User: The target is a bacterial phosphopantetheine-binding protein: MNDTPASSTLLAIKNIVARIKRKPELAHSLADTADLIDEVGLDSLEMLQFMLELEESLNILIDFDRLEFSSLRSIQQLAGLLDTMPRRMPATGAV

The starting nanobody, numbered sequentially along its chain, is: EVQLVESGGGLVQPGGSLRLSCVGSGRVVLIKDWGWYRQAPGQEPEFLARISLKGDTDYADSVKGRFTISRDLAKSTVYLQMDYLKPEDTAVYYCNAGWLGSSGEAWGQGTQVTVSS

Co-folded model of the target and the binder:
Amino acid sequence: MNDTPASSTLLAIKNIVARIKRKPELAHSLADTADLIDEVGLDSLEMLQFMLELEESLNILIDFDRLEFSSLRSIQQLAGLLDTMPRRMPATGAV
Amino acid sequence: EVQLVESGGGLVQPGGSLRLSCVGSGRVVLIKDWGWYRQAPGQEPEFLARISLKGDTDYADSVKGRFTISRDLAKSTVYLQMDYLKPEDTAVYYCNAGWLGSSGEAWGQGTQVTVSS
């Protein structure tokens, strides 16, 4: 069994983080429970870029009222939350 | 925790200009939007302007065309440029920041703006 929604979204998160931090190895080395705030250490500019790239890659509109701090402390939890968010119309989400 | 500190208030004549600043400290990465409000004595607080993380802005009708909100994410700072000030703009001006999720917001202590001849 492959290509579950959480698995696909989790990979997108890791790839985007690796690109933003300019550390390609993070795409493979980030734990599924990686903490974006206290471990990866996104700053406000990086967070904006992260959110924009997520919306484009996943073809979603992120609901910032549902994006709780706890979800940013585990990219696995973030992936699960993002999978519940509405899709944009008529996006052609390429990464 | 996020803390906000406003500055730039003062006494100005009608028709004058002021620029308010609001500097954030602490976990500022958690901020999803910033706003400016004001409150005159004996009045309800009044929304003035808001800017989102993505840069979308919203203004109260009472200040459109005179006030401009902006931000500098690298400095964790939001600004309110106030032009063509009128005596009715006299108030304490507050910076506000909304956090990611539904959990709350932060407020500064306020800065006094007085528009008088």
């Amino acid at each position: 069994m492959n290509d579950t929604p959480a698995s696909s979204t989790l990979l997108a998160i890791k790839n985007i983080v690796a690109r933003i931090k300019r550390k390609p190895e993070l795409a493979h080395s980030l734990a599924d429970t990686a903490d974006l705030i206290d471990e990866v250490g996104l700053d406000s500019l990086e967070m904006l870029q992260f959110m924009l790239e997520l919306e484009e890659s996943l073809n979603i509109l992120i609901d910032f009222d549902r994006l709780e701090f706890s979800s940013l402390r585990s990219i696995q939890q973030l992936a699960g939350l993002l999978d519940t968010m509405p899709r944009r119309m008529p996006a052609t989400g390429a990464v | 925790e996020v803390q906000l500190v406003e500055s730039g208030g003062g006494l100005v004549q009608p028709g004058g200009s002021l620029r308010l600043s609001c500097v954030g400290s602490g976990r500022v990465v958690l901020i999803k939007d910033w706003g400016w409000y004001r409150q005159a004595p004996g009045q309800e607080p009044e929304f003035l302007a808001r800017i989102s993380l993505k840069g979308d802005t919203d203004y109260a009708d009472s200040v459109k065309g005179r006030f401009t909100i902006s931000r500098d994410l690298a400095k964790s700072t939001v600004y309110l440029q106030m032009d063509y000030l009128k005596p009715e703009d006299t108030a304490v001006y507050y910076c506000n920041a909304g956090w990611l999720g539904s959990s709350g917001e932060a407020w500064g202590q306020g800065t006094q703006v007085t528009v008088s001849s």

Model: Every structure and outcome here is computed, not measured in an experiment.

User: What does aspartate in place of the binder's Ser102 do to the interaction?

Model: Nothing notable; the predicted interaction holds. In CDR3, serine only brushes the target's Asp65. Aspartate rests against it but brings two negative charges together, so contact and repulsion may cancel. The starting sequence remains the working design.

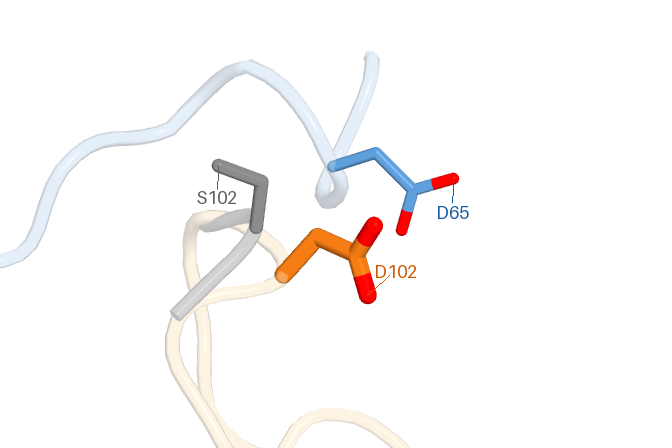
Aspartate (orange) in place of Ser102 (gray), with the target's Asp65 (blue). Here and below, any dashes link polar atoms that lie close in one sampled model; a bond that most other predictions lack is treated as absent in the text.

User: What would you expect from isoleucine in place of Val29 with histidine in place of Lys54?

Model: Expect much weaker binding. Val29, in CDR1, sits against the target's Ile37, Asp43 and Met47. Lys54, in CDR2, lies along the target's Leu52 and Phe64 and forms a salt bridge with Glu55. The variant cannot be placed reliably. Histidine may lack lysine's reach, but this step cannot separate the two changes.

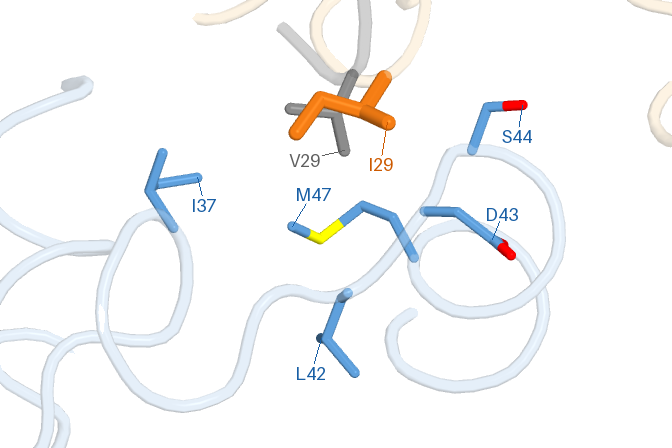
Isoleucine in place of Val29, with the target's Ile37, Asp43 and Met47.

User: What does tyrosine in place of Ser102 do to the strength of the complex?

Model: It weakens it greatly, by prediction. Serine's light touch on the target's Asp65 gives way to an uncertain binding arrangement. Since aspartate is tolerated here, the ring's bulk is a plausible cause.

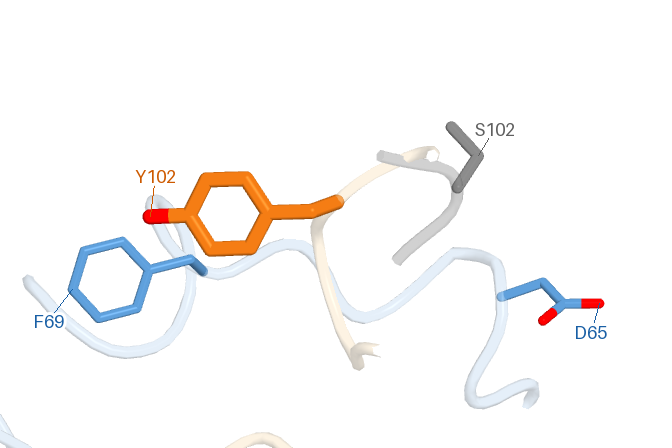
Tyrosine in place of Ser102, overlaid on the earlier pose with the target's Asp65 and Phe69.

User: How does alanine in place of Gly101 affect the interaction?

Model: It sharply loosens the modelled interaction. This CDR3 glycine forms backbone-to-backbone hydrogen bonds with the target's Phe64 and Leu67, and with alanine no dependable pose emerges. Such pairing brings the chains close, so even a methyl group may crowd it or restrict the loop's shape.

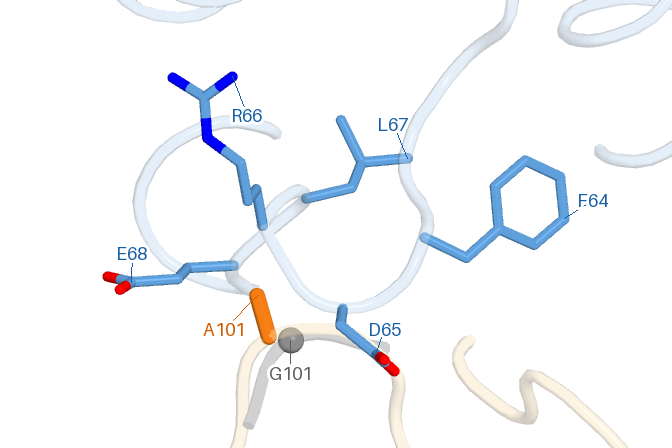
Alanine in place of Gly101, overlaid on the earlier pose with target residues Phe64 to Glu68.

User: What should I expect from leucine in place of Val28?

Model: Expect weaker binding, likely. In CDR1, valine grazes the target's Ser44, while leucine's backbone hydrogen-bonds to it. However, the binder's framework residue Leu73 loses its own contact with Ser44, and that loss may outweigh the new bond. Valine stays.

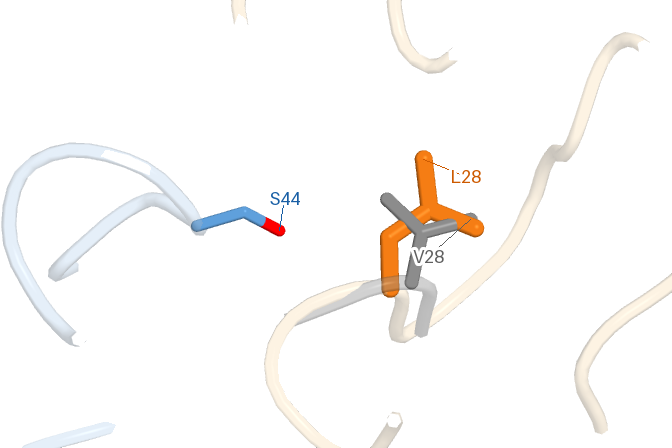
Leucine in place of Val28, with the target's Ser44.

User: What does tyrosine in place of Leu100 do to the complex?

Model: It is predicted to weaken it severely. Leu100, in CDR3, nestles against the target's Phe64 and Leu67, whereas the variant has no clear placement. This greasy patch probably suits leucine better than a larger, rigid ring with a polar tip.

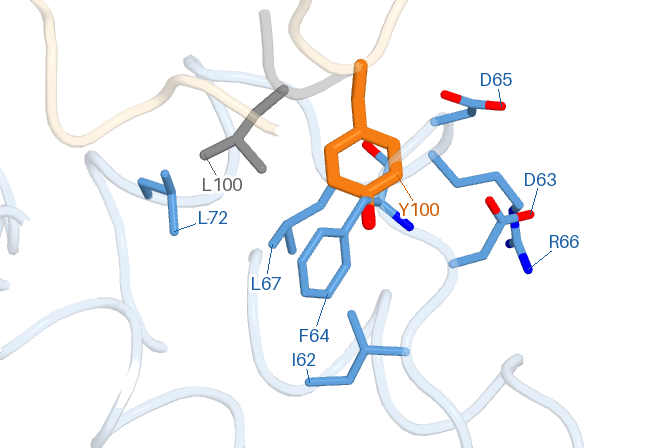
Tyrosine in place of Leu100, overlaid on the earlier pose with the target's Phe64, Leu67 and Leu72.

User: What does asparagine in place of Lys54 do to the interaction?

Model: It loosens the predicted interaction drastically, leaving no trustworthy pose. Lysine offers a long hydrocarbon stem to the target's Leu52 and Phe64 and a charged tip to Glu55. Asparagine is probably too short to serve both roles.

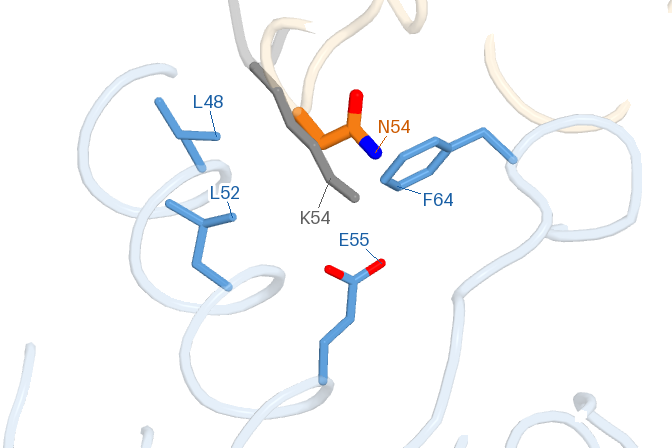
Asparagine in place of Lys54, with the target's Leu52, Glu55 and Phe64.

User: What would you expect from isoleucine in place of Val28 with leucine in place of Gly101?

Model: Expect far weaker binding. Val28 hardly meets the target's Ser44, but Gly101 pairs with the target's backbone, and the variant's contacts are unresolved. Given the alanine result, leucine at 101 is the likelier cause, though it is not isolated here.

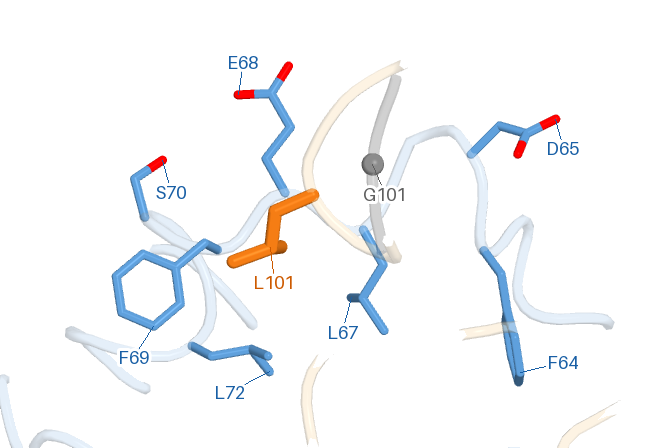
Leucine in place of Gly101, overlaid on the earlier pose with the target's Phe64, Leu67 and Phe69.

User: How does tyrosine in place of Gly101 affect the strength of the complex?

Model: It greatly weakens the modelled complex, and no convincing pose remains. A bulky ring presumably prevents the close approach that lets glycine bond to the backbone of the target's Phe64 and Leu67. The working design is still the starting sequence.

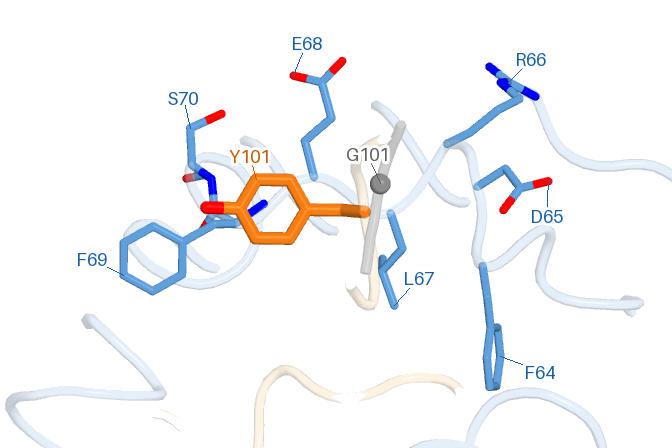
Tyrosine in place of Gly101, overlaid on the earlier pose with target residues Phe64 to Ser70.

User: What does tyrosine in place of Lys54 do to the interaction?

Model: It tightens the predicted interaction. Tyrosine keeps lysine's contacts with the target's Leu52 and Phe64 and adds Leu48 and Met51. It also lies against Glu55, exchanging the salt bridge for a hydrogen bond. The ring seems to cover more of this largely hydrophobic helix face while still satisfying the acid. Tyr54 enters the working design.

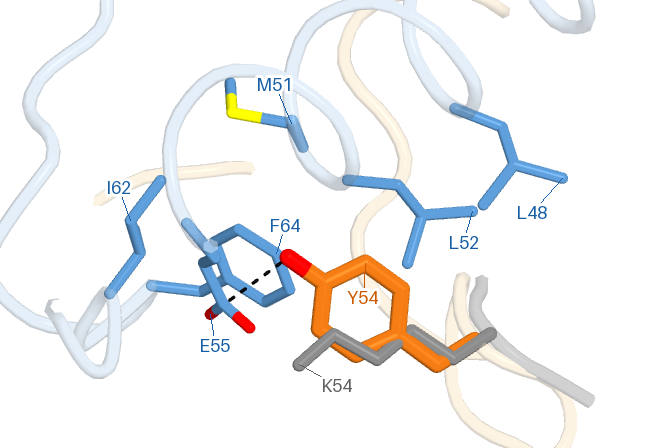
Tyrosine in place of Lys54, with the target's Leu48, Met51, Leu52, Glu55 and Phe64.

User: What should I expect from isoleucine in place of Val29 with tyrosine in place of Leu53?

Model: Expect stronger binding, probably. Ile29 retains the target's Ile37, Asp43 and Met47 and also reaches Ser44. In CDR2, Tyr53 retains the target's Leu48 and Phe64 and gains Met51. The binder's Leu100 loses touch with the target's Leu67, but the larger side chains apparently more than compensate. Both changes are carried forward, and neither can take sole credit.

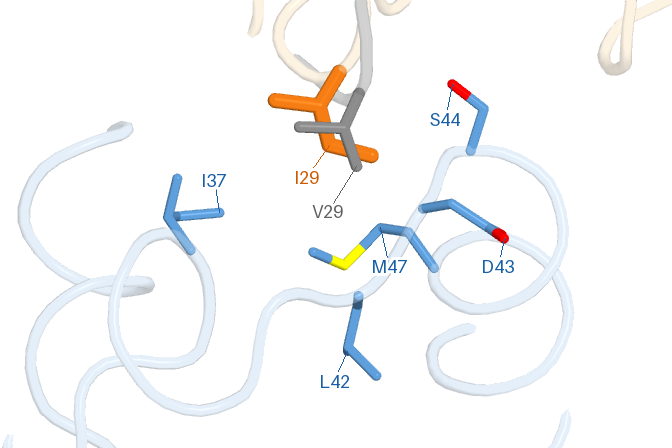
Isoleucine in place of Val29, with the target's Ile37, Asp43, Ser44 and Met47.

User: What do phenylalanine in place of Leu30 and asparagine in place of Tyr54 do to the complex?

Model: They weaken it greatly in the prediction, with no reliable pose. Leu30, in CDR1, leans on the target's Phe69. Tyr54 covers the target's helix and by now hydrogen-bonds to its Met51 backbone as well as Glu55. Asparagine at 54 also fares poorly alone, so phenylalanine's effect remains unknown.

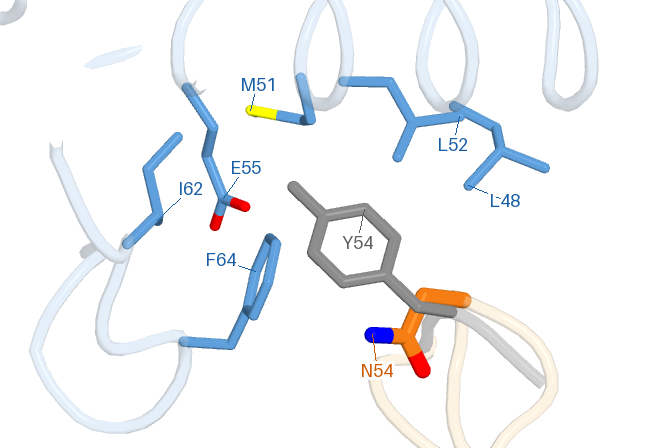
Asparagine in place of Tyr54, overlaid on the earlier pose with the target's Met51, Glu55 and Phe64.

User: How does lysine in place of Leu100 affect the interaction?

Model: It loosens the computed interaction severely. Leucine rests on the target's Phe64, while the lysine variant cannot be positioned with confidence. Burying a charge against that nonpolar surface would likely be costly.

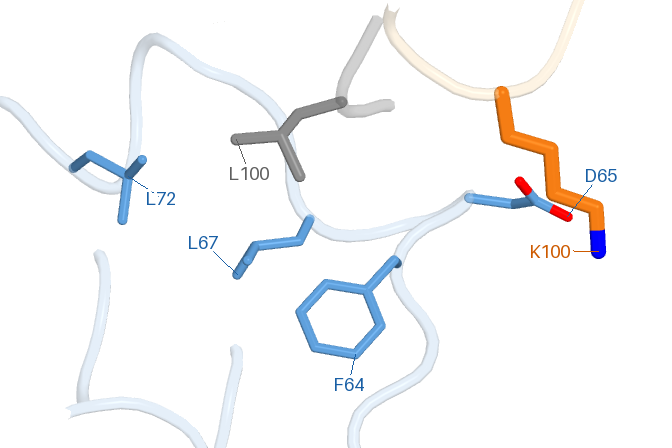
Lysine in place of Leu100, overlaid on the earlier pose with the target's Phe64, Asp65 and Leu67.

User: What would you expect from histidine in place of Tyr54?

Model: Expect much weaker binding. Tyrosine spans the target's Leu48, Met51, Leu52 and Phe64 while bonding to Glu55, and histidine yields no credible arrangement. Being aromatic appears insufficient: the smaller, more polar ring probably lacks the reach and hydrophobic surface.

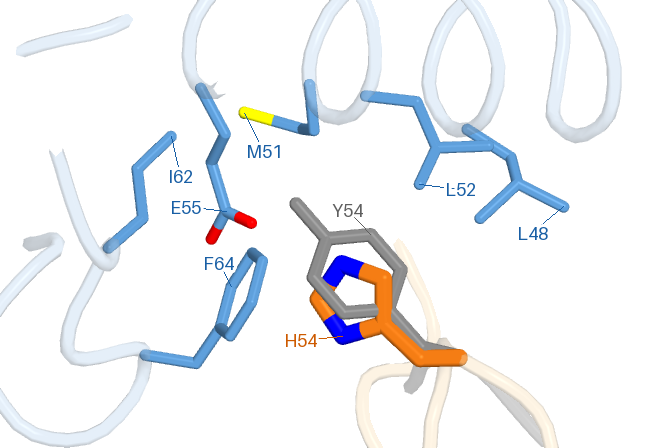
Histidine in place of Tyr54, overlaid on the earlier pose with the target's Leu48, Met51, Leu52 and Glu55.

User: What do aspartate in place of Tyr54 and serine in place of Gly101 do to the complex?

Model: They are predicted to weaken it drastically, and the new contacts are uncertain. Aspartate would remove the ring and put a negative charge near the target's Glu55, while serine could disturb the backbone pairing with the target's Phe64 and Leu67. Either might be enough.

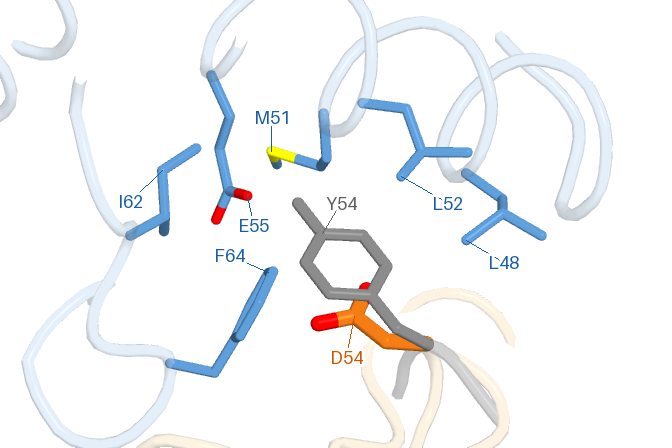
Aspartate in place of Tyr54, overlaid on the earlier pose with the target's Leu52, Glu55 and Phe64.

User: What do asparagine in place of Arg27 and lysine in place of Tyr54 do to the interaction?

Model: They sharply loosen the modelled interaction. Arg27, in CDR1, lies against the target's Phe69, near the like-charged target Arg73; asparagine makes no lasting contact. Lys54 restores the salt bridge to the target's Glu55 but gives up Leu48 and Met51, and the binder's Ile29 loses the target's Ser44. Better charge matching apparently cannot repay the combined loss of packing.

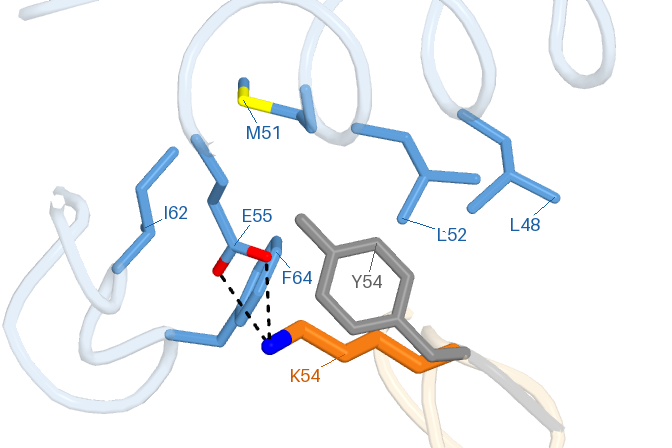
Lysine in place of Tyr54, with the target's Leu48, Met51, Leu52 and Glu55.

User: What should I expect from glycine in place of Ser102?

Model: Expect stronger binding, probably. Serine now skims the target's Asp65 and Glu68, and glycine merely skims Phe64 and Asp65, so the contacts do not explain the gain. Extra backbone freedom might help the neighbouring Gly101 settle. Gly102 joins the working design.

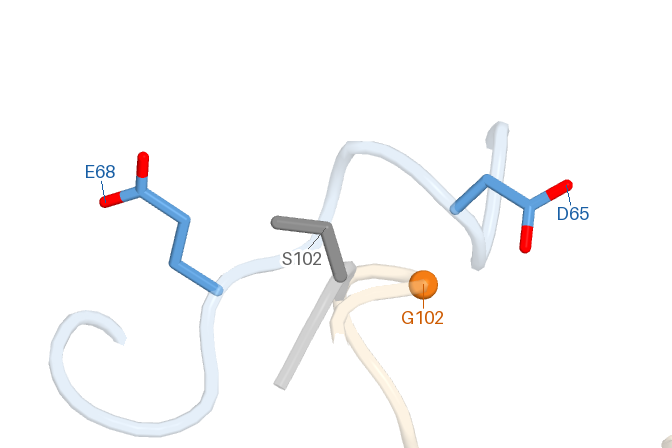
Glycine in place of Ser102, with the target's Asp65 and Glu68.

User: What does leucine in place of Lys32 do to the strength of the complex?

Model: It weakens it greatly, by prediction. Lys32, in CDR1, touches the target's Phe64 and Asp65 and forms a salt bridge with the latter. Leucine keeps only Phe64. The binder's Tyr53 gains a hydrogen bond to the target's Leu48 backbone, but that seems a poor trade for the charge pair.

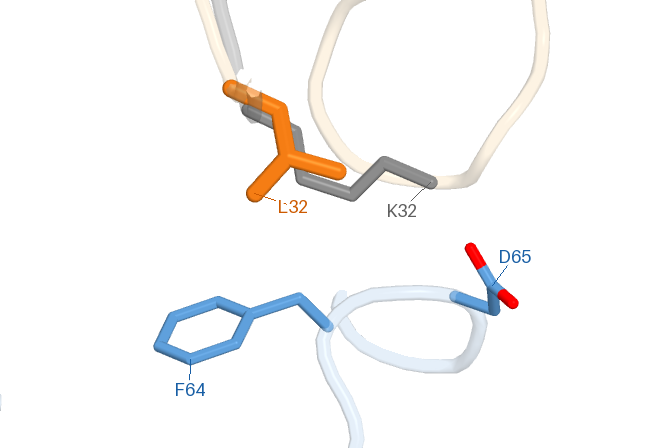
Leucine in place of Lys32, with the target's Phe64 and Asp65.

User: How do threonine in place of Arg27 and serine in place of Tyr54 affect the interaction?

Model: They loosen the predicted interaction severely, leaving the pose in doubt. Arg27 reaches the target's Phe69 and Tyr54 covers its helix. Both replacements are probably too short for those jobs, though their effects cannot be separated.

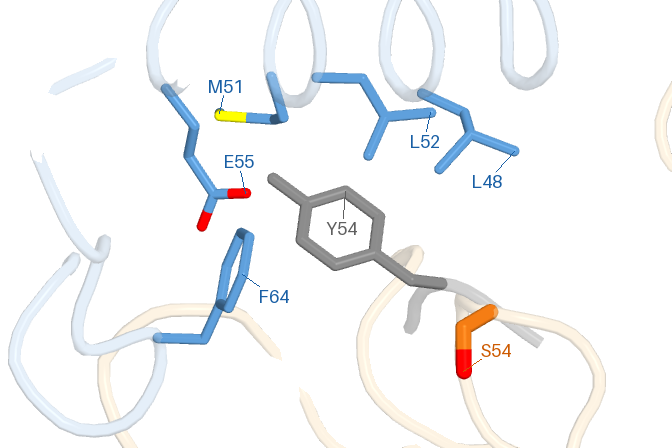
Serine in place of Tyr54, with the target's Leu48, Met51, Leu52 and Glu55.

User: Which design is best overall?

Model: The working design with Ile29, Tyr53, Tyr54 and Gly102. It is predicted to bind far better than the start, with a confidently modelled interface.

Its sequence is: EVQLVESGGGLVQPGGSLRLSCVGSGRVILIKDWGWYRQAPGQEPEFLARISYYGDTDYADSVKGRFTISRDLAKSTVYLQMDYLKPEDTAVYYCNAGWLGGSGEAWGQGTQVTVSS

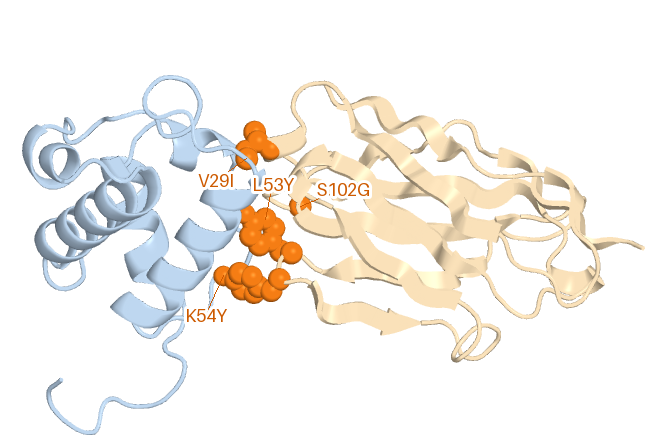
The final complex, with the target pale blue, the binder pale orange and the changed side chains as orange spheres.

User: What does this target want from a binder?

Model: The predictions favor broad hydrophobic coverage of the target's Phe64 and the helix bearing Leu48, Met51 and Leu52. Tyrosine at binder position 54 supplies it while hydrogen-bonding to the target's Glu55, supported by Tyr53, Leu100 and framework Leu73. In CDR1, aliphatic Ile29 covers the target's Ile37 and Met47, and joins the binder's Leu30 and Arg27 around the target's Phe69. The gain from Ile29 and Tyr53 is seen only as a pair.

They also favor lysine at binder position 32 to pair with the target's Asp65, glycine at 101 for backbone hydrogen bonds, and a small residue at 102, ideally glycine. They argue against any side chain at 101, a large ring at 102, shorter polar residues at 54, tyrosine or lysine at 100, and leucine at 28 or 32.